Editing a minibinder against carbon monoxide dehydrogenase subunit G

The starting design was a 70-residue minibinder that laid two helices against carbon monoxide dehydrogenase subunit G from an unclassified Caldilineaceae bacterium. All structures and binding outcomes described here came from computer prediction, and none was measured.

Target sequence: MEITGDVHLDYPQEDVWNALMDPEFVAKVIPGCDSLIPKDDPDTFASDLRIKIGPIRGKFKADVVRHGVEPMDRFVLDVSAKGPTGFMGGSGRIELEPDGIGTVLRYACTVNVGGRIARVGQRLVSTATKTVINRSLDGFRDELDATLRARVGTE

Starting binder sequence: SAEELREQAKFLISGGYELEEDAKIIIERAKKSGKGLSKEEREDVKDTLQLAKNFFEYAEKVLEELKALQ

Backbone model:
């Protein structure tokens, strides 16, 4: 199951990139994410996720691998999350392009659900995943505004 | 649409009953073994029944949404 889209952000590409590379920034904008903690490898992270997607509710332990990093341009995240009645996994590619004084963020991701929670059905998983993505992108924009808006008055 | 909500509710209710059957199977296997439920099996049964309850609760939400369309 593949989900794609894009969003325009009113900030320069470098600002967007630096936010995406900051695990503390990212953890703030993902619903249910308490933290994104680097492991021994700086591109590998552990996270505890509190999931509430339709009937799927609970704590999932996730491993996140960042790879394919082309600075300012693109990267891939692979996610594997395990909970009491199943598991979720996926891969997401994020690409940035300049757009005037702002940035276009393009994403493409796949999501797989297994174990007993897979009985929720593919339609609900797809709808819930799109909702989580949209909330994450809205939160990302809001956190950029909160972090960077104070800088507008100094120029 | 109403048709999509009806299909979703039916699917969730059926899934809830399947999850209850999964839990029953775990309990029946433990009875056959004569050793009772291990700690892991008790947690698995508990978690599976909670998921079934969540399915039924979400189906209720879907049915309320369907009622509002009619």
């Amino acid at each position: 199951m593949e989900i794609t889209g894009d969003v325009h952000l009113d900030y320069p590409q470098e600002d967007v990139w630096n936010a995406l590379m900051d695990p503390e920034f990212v953890a703030k904008v993902i619903p249910g994410c308490d933290s994104l903690i680097p492991k021994d490898d700086p591109d590998t992270f552990a996270s505890d996720l509190r999931i509430k997607i339709g009937p799927i509710r609970g704590k999932f332990k996730a491993d996140v691998v960042r790879h394919g990093v082309e600075p300012m341009d693109r990267f891939v995240l692979d996610v594997s999350a395990k909970g009491p009645t199943g598991f979720m996994g996926g891969s997401g590619r994020i690409e940035l392009e300049p757009d005037g004084i702002g940035t276009v963020l393009r994403y493409a991701c796949t999501v797989n659900v297994g174990g007993r929670i897979a009985r929720v059905g593919q339609r609900l998983v797809s709808t819930a995943t799109k909702t989580v993505i949209n909330r994450s992108l809205d939160g990302f924009r809001d956190e950029l505004d909160a972090t960077l808006r104070a800088r507008v008055g100094t120029e | 649409s109403a048709e999509e909500l009806r299909e979703q509710a039916k699917f969730l209710i059926s899934g809830g009953y399947e999850l209850e059957e999964d839990a029953k199977i775990i309990i029946e296997r433990a009875k056959k073994s004569g050793k009772g439920l291990s700690k892991e099996e008790r947690e698995d049964v508990k978690d599976t029944l909670q998921l079934a309850k969540n399915f039924f609760e979400y189906a209720e939400k879907v049915l309320e949404e369907l009622k509002a369309l009619q």

The site offered two arginines, R116 and R119, beside a largely nonpolar surface made of helix residues I117, V120 and L124 and loop residues G54, P55 and T85. From the binder's first helix, E18 formed a salt bridge with R119, D22 bridged both arginines, and L19 packed against both. From its second helix, D44 and T48 engaged R116, while L51, N54, F55 and Y58 lined the nonpolar surface. Each trial edited the best binder so far, called the parent, and was compared with it.

Trial 1 checked E to Q at position 41 in silico, and it looked like a downgrade in predicted binding. The binder's E41, in the second helix, had no steady contact with the target, yet the variant could not be placed with confidence. Losing a negative charge may have mattered against an arginine-bearing site, but the contacts did not explain the result.

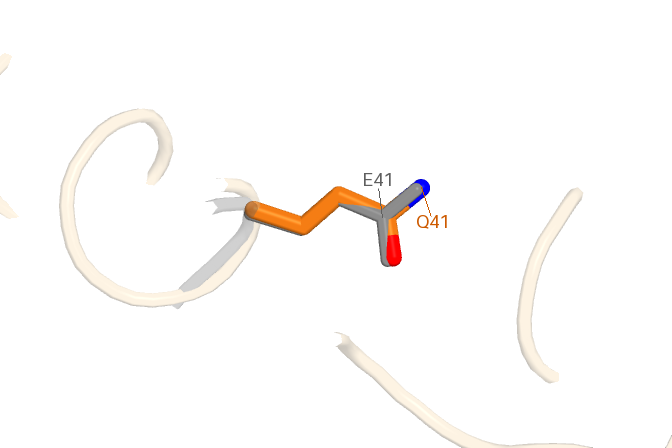
E to Q at position 41, with no target residue near enough to draw; close-ups show the old side chain in gray, the new one in orange and target residues in blue. In every panel, a dashed line is a polar contact in that particular model; a bond that most other predictions lack is treated as absent in the text.

Trial 2 asked what would happen were the binder to take on L to S at position 19, and the prediction was a large loss of binding. L19 had packed against the target's R116 and R119, and with serine no reliable complex emerged. Arginine has a hydrocarbon stem beneath its charged tip, and a small polar side chain probably could not cover those stems as leucine had.

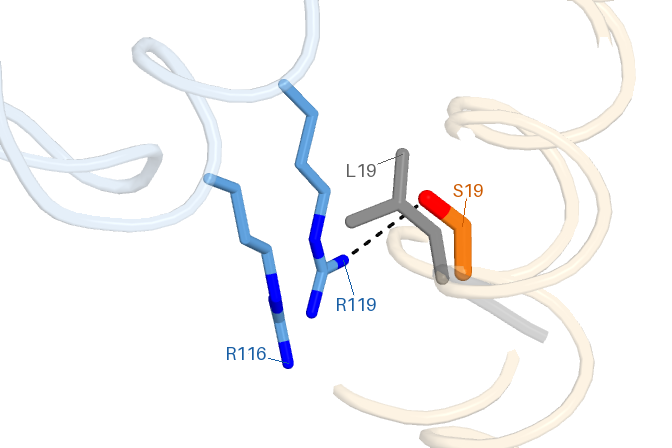
L to S at position 19, beside the target's R116 and R119.

Trial 3 combined K to I at position 10, D to E at position 22 and T to I at position 48. Predicted binding was severely impaired. The binder's K10 had no steady target contact, D22 had paired with both arginines, and T48 had hydrogen-bonded to R116 and packed against it. The variant's placement was uncertain, and the loss could not be assigned to any one edit.

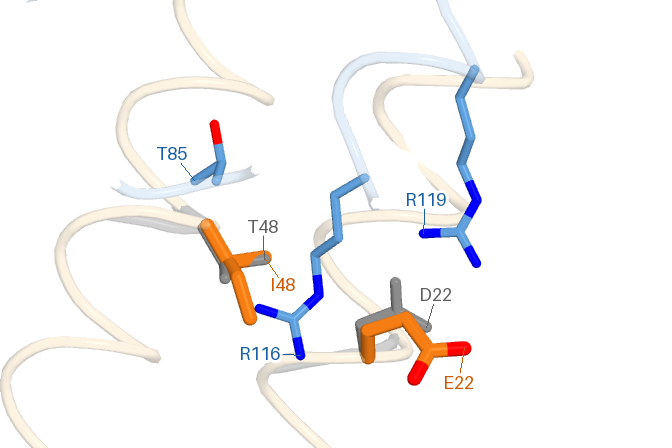
D to E at position 22 and T to I at position 48, with the target's T85, R116 and R119.

Trial 4 tested W in place of E at position 18, which looked like a major downgrade in the model. E18 had both packed against the target's R119 and formed a salt bridge with it. Tryptophan can stack on arginine but offers no countercharge, so the lost charge, the added bulk or both may explain why no convincing complex formed.

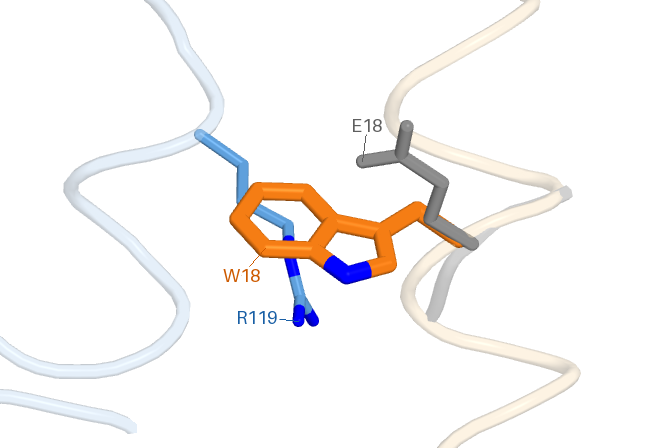
E to W at position 18, beside the target's R119.

Trial 5 made D to N at position 22, D to A at position 47 and F to Y at position 55, with a large loss of binding expected. D22 had bridged the two arginines, D47 had grazed the target's P84 and T85, and F55 had packed on its P55, R119 and V120. The edits removed two negative charges and brought a hydroxyl to a mostly nonpolar patch. Any of these could have left the binding mode unresolved.

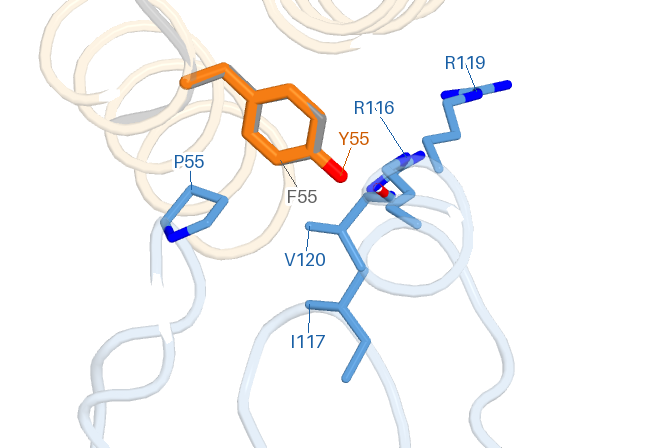
F to Y at position 55, among the target's P55, R116, I117, R119 and V120.

In trial 6, the variant with N to W at position 54 was heavily impaired in predicted binding. The binder's N54 had packed on the target's P55 and hydrogen-bonded to its backbone. The variant found no dependable position, perhaps because a large, rigid ring could not reproduce the close fit of a small amide against that loop.

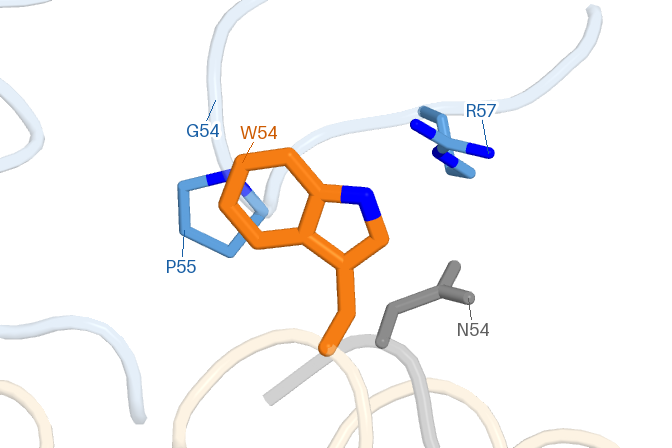
N to W at position 54, near the target's G54, P55 and R57.

Trial 7 examined L to W at position 51, a downgrade by computation. L51 had sat among the target's T85, R116 and I117, whereas the variant had no well-defined seat. Both side chains are hydrophobic, so size and shape were the likelier problem in a space bordered by three residues.

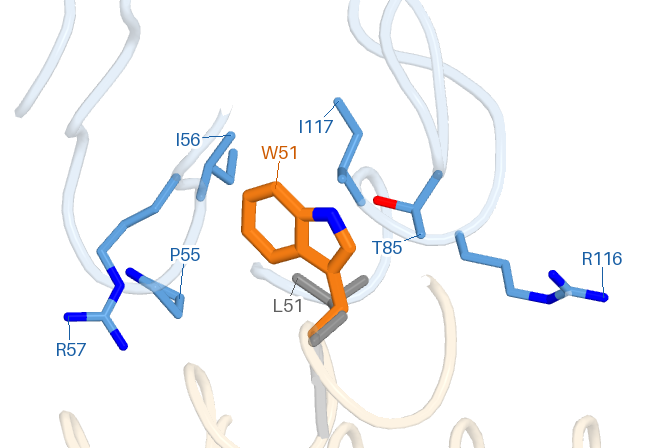
L to W at position 51, with target residues including T85, R116 and I117.

Trial 8 brought together D to E at position 22, D to E at position 44 and T to I at position 48, and the modelled result was an improvement in binding. E22 kept both arginine salt bridges. E44, one methylene longer than aspartate, kept its bridge to the target's R116 and now packed against it too. I48 gave up threonine's hydrogen bond but still packed on R116. The set plausibly enclosed that arginine better, with acids at its tip and hydrocarbon along its stem.

Two of these edits had also appeared in trial 3, suggesting that isoleucine at position 10 had been harmful there, that glutamate at position 44 was needed here, or both. All three edits of trial 8 were carried into the new parent.

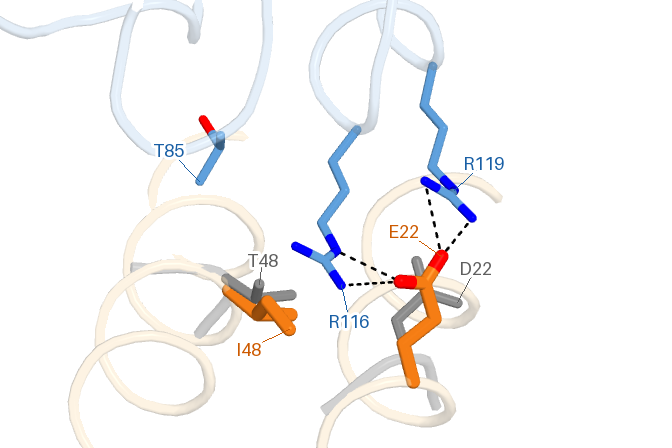
D to E at position 22 and T to I at position 48, with the target's T85, R116 and R119.

Trial 9 made E to I at position 18, I to M at position 48 and L to F at position 51. Binding was predicted to be greatly impaired, and the complex was not confidently modelled. The edits removed a salt bridge to the target's R119, reshaped a side chain lying on R116, and put a ring where leucine had met T85, R116 and I117. The first and last echoed trials 4 and 7, though their separate effects were unknown.

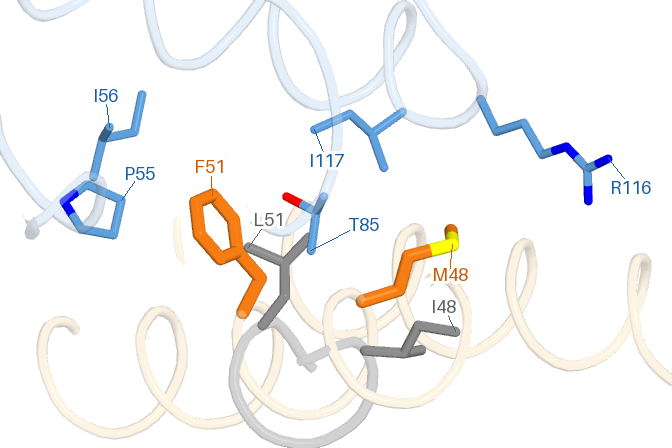
L to F at position 51 and I to M at position 48, with target residues including T85, R116 and I117.

Trial 10 checked L to N at position 19, D to N at position 47 and F to L at position 55; together they looked like a steep downgrade in computed binding. L19 had covered the arginine stems, D47 had lightly touched the target's P84 and T85, and F55 had lain on P55, R119 and V120. No trustworthy arrangement replaced these contacts. Since a polar residue at position 19 had been costly alone in trial 2, this trial said little about the other two edits.

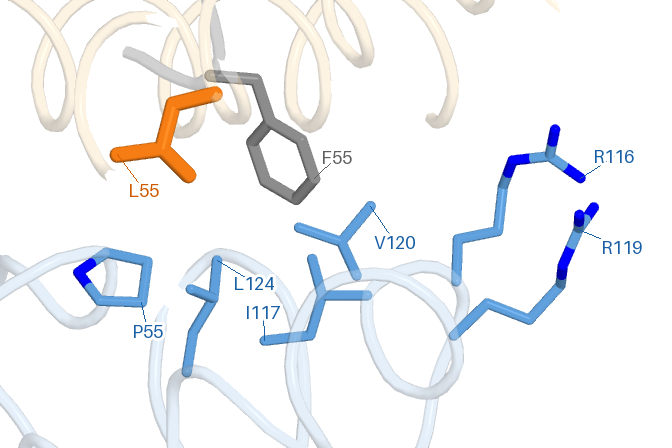
F to L at position 55, with target residues including P55, R119 and V120.

Were the binder to take on F to H at position 55, as in trial 11, a large loss of binding would be expected. Phenylalanine had rested on the target's P55, R119 and V120, and the histidine variant could not be reliably positioned. Its smaller, polar ring probably suited proline and valine poorly, and offered no partner for its nitrogens to replace the water they would lose.

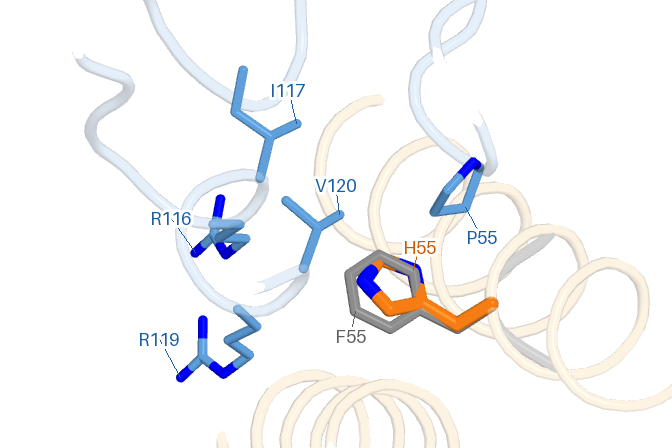
F to H at position 55, among the target's P55, R116, I117, R119 and V120.

In trial 12, the variant with F to Q at position 11 was improved in predicted binding. F11, in the first helix, had only brushed the target's R119 and V120, and Q11 brushed the same pair plus G121. So small a change in contacts did not explain the gain, although a polar side chain may be more comfortable at the edge of an interface. Q11 became part of the parent.

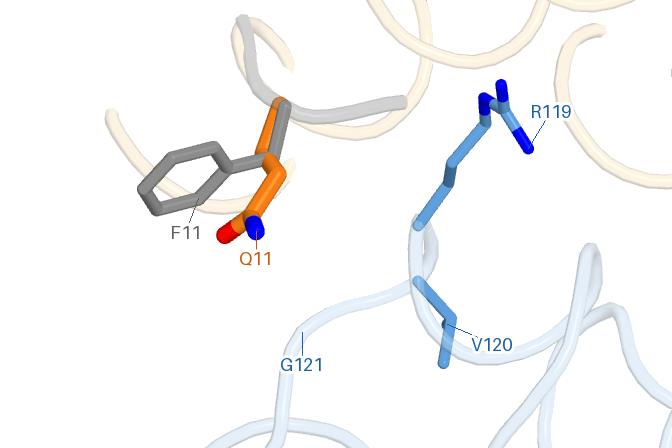
F to Q at position 11, near the target's R119, V120 and G121.

Trial 13 tested L to F at position 51, N to L at position 54 and Y to L at position 58, which amounted to a major downgrade in the prediction. The old residues had covered a stretch from the target's T85 and I117 across P55 to G54 and L124, and the variant's fit was left undetermined. Leucine's side chain could not make N54's hydrogen bond, but crowding at position 51 or reduced coverage at position 58 could also have contributed.

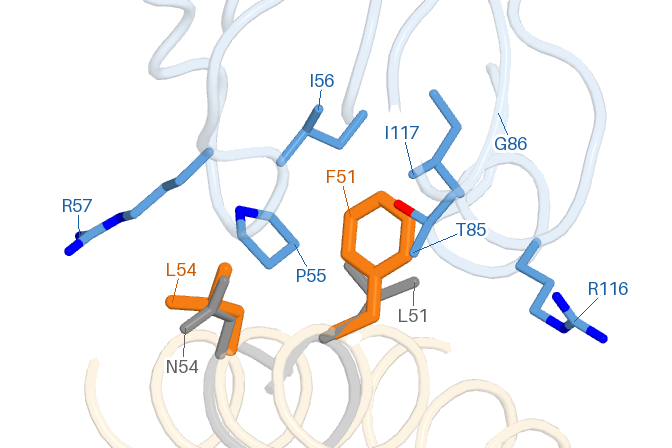
L to F at position 51 and N to L at position 54, with target residues including P55, T85, R116 and I117.

Trial 14 made E to D at position 4, and essentially no change in binding was predicted. Both acids, near the start of the binder's first helix, formed a salt bridge with the target's R123. Side-chain length seemed to matter little at this outlying contact, and the parent kept E4.

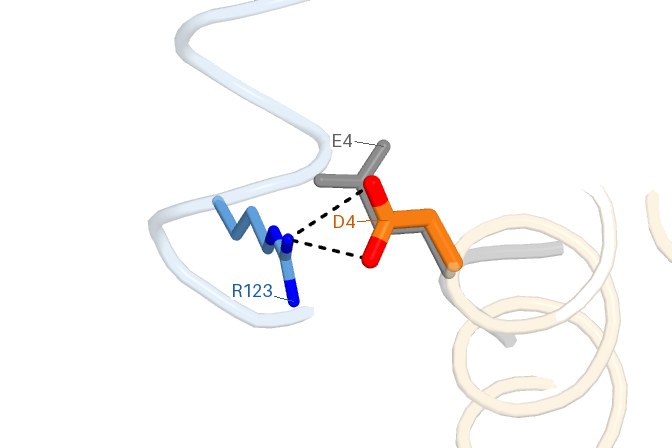
E to D at position 4, beside the target's R123.

Trial 15 combined D to Y at position 47, I to L at position 48 and Y to W at position 58. Modelled binding was impaired. D47 had packed on the target's P84, whereas Y47 only skimmed T85 and R116. L48 still packed on R116, and W58 kept G54 and P55 but lost L124.

Unedited binder residues changed partners too. L51 lost T85 and I117, and E44 no longer packed on R116, while L51 and F55 gained the target's I56 and E18 packed on R119. This suggested that the binder had shifted, and that the new contacts did not repay the lost ones.

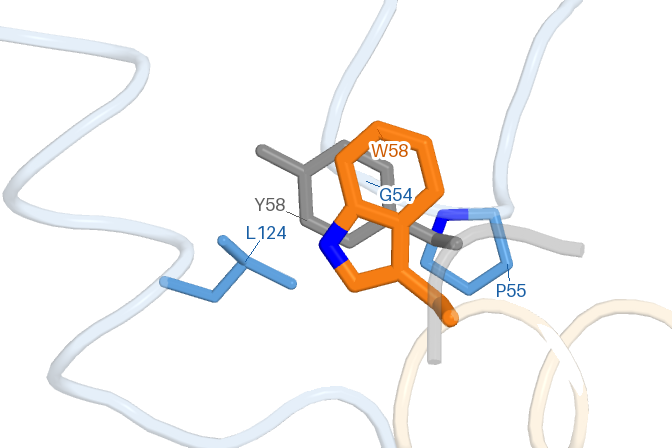
Y to W at position 58, with the target's G54, P55 and L124.

Trial 16 checked F to M at position 55, and it looked like an upgrade in predicted binding. M55 packed on the same target residues as phenylalanine, namely P55, R119 and V120, and the binder's L12 gained a contact with V120. Methionine is nonpolar, unlike histidine, and more flexible than a ring or a branched leucine, so it may have let the surfaces settle closer. M55 was carried forward.

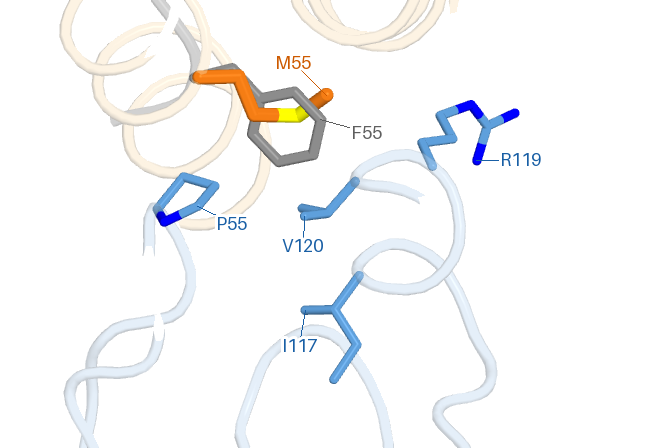
F to M at position 55, among the target's P55, I117, R119 and V120.

Trial 17 made E to M at position 4, Q to E at position 11 and I to K at position 48, for which the prediction was a large loss of binding. In this parent, E4 and Q11 had only glancing contacts with the target, while I48 packed on R116. The variant gave no credible complex. Repulsion between lysine and R116 was a plausible cause, although that edit was not tested alone.

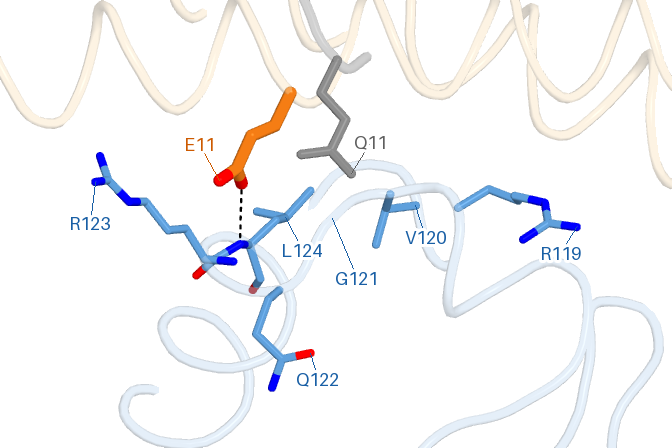
Q to E at position 11, with target residues including R119, V120 and G121.

The best design overall was the one from trial 16, carrying Q11, E22, E44, I48 and M55. Its interface was confidently modelled, and its predicted binding was far better than that of the start.

Final binder sequence: SAEELREQAKQLISGGYELEEEAKIIIERAKKSGKGLSKEEREEVKDILQLAKNMFEYAEKVLEELKALQ

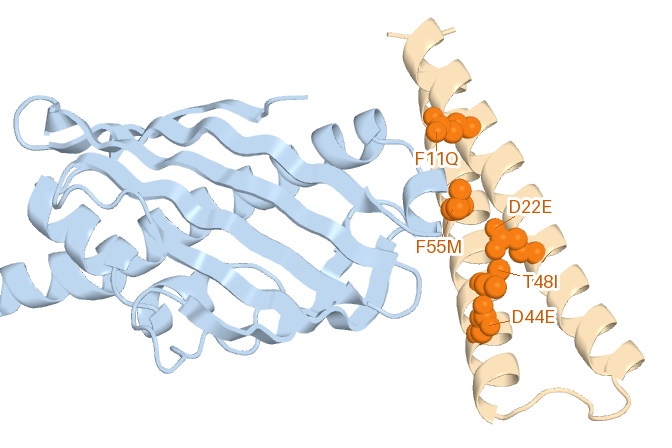
The final complex, with the target in pale blue, the binder in pale orange and side chains that differ from the start as orange spheres.

The predictions favored a binder that met the target's R116 and R119 with both charge and hydrocarbon. Glutamates at binder positions 18, 22 and 44 supplied the salt bridges, while L19 and I48 supplied nonpolar packing, though E22, E44 and I48 were favored only as a set. Across the neighboring surface, the preferred binder had leucine at 51 against T85 and I117, flexible methionine at 55 against P55 and V120, and leucine at 12 against V120 and L124. Asparagine at 54 bonded to the backbone of P55, and tyrosine at 58 reached from that loop to L124. At the edge, glutamine was preferred to phenylalanine at 11, and either acid served at 4.

The predictions disfavored tryptophan at 18, 51 or 54, serine at 19, histidine at 55, and neutral glutamine at 41. Less certainly, because the edits came in groups, they also argued against removing the acid at 22 or placing a positive charge at 48, next to the target's R116.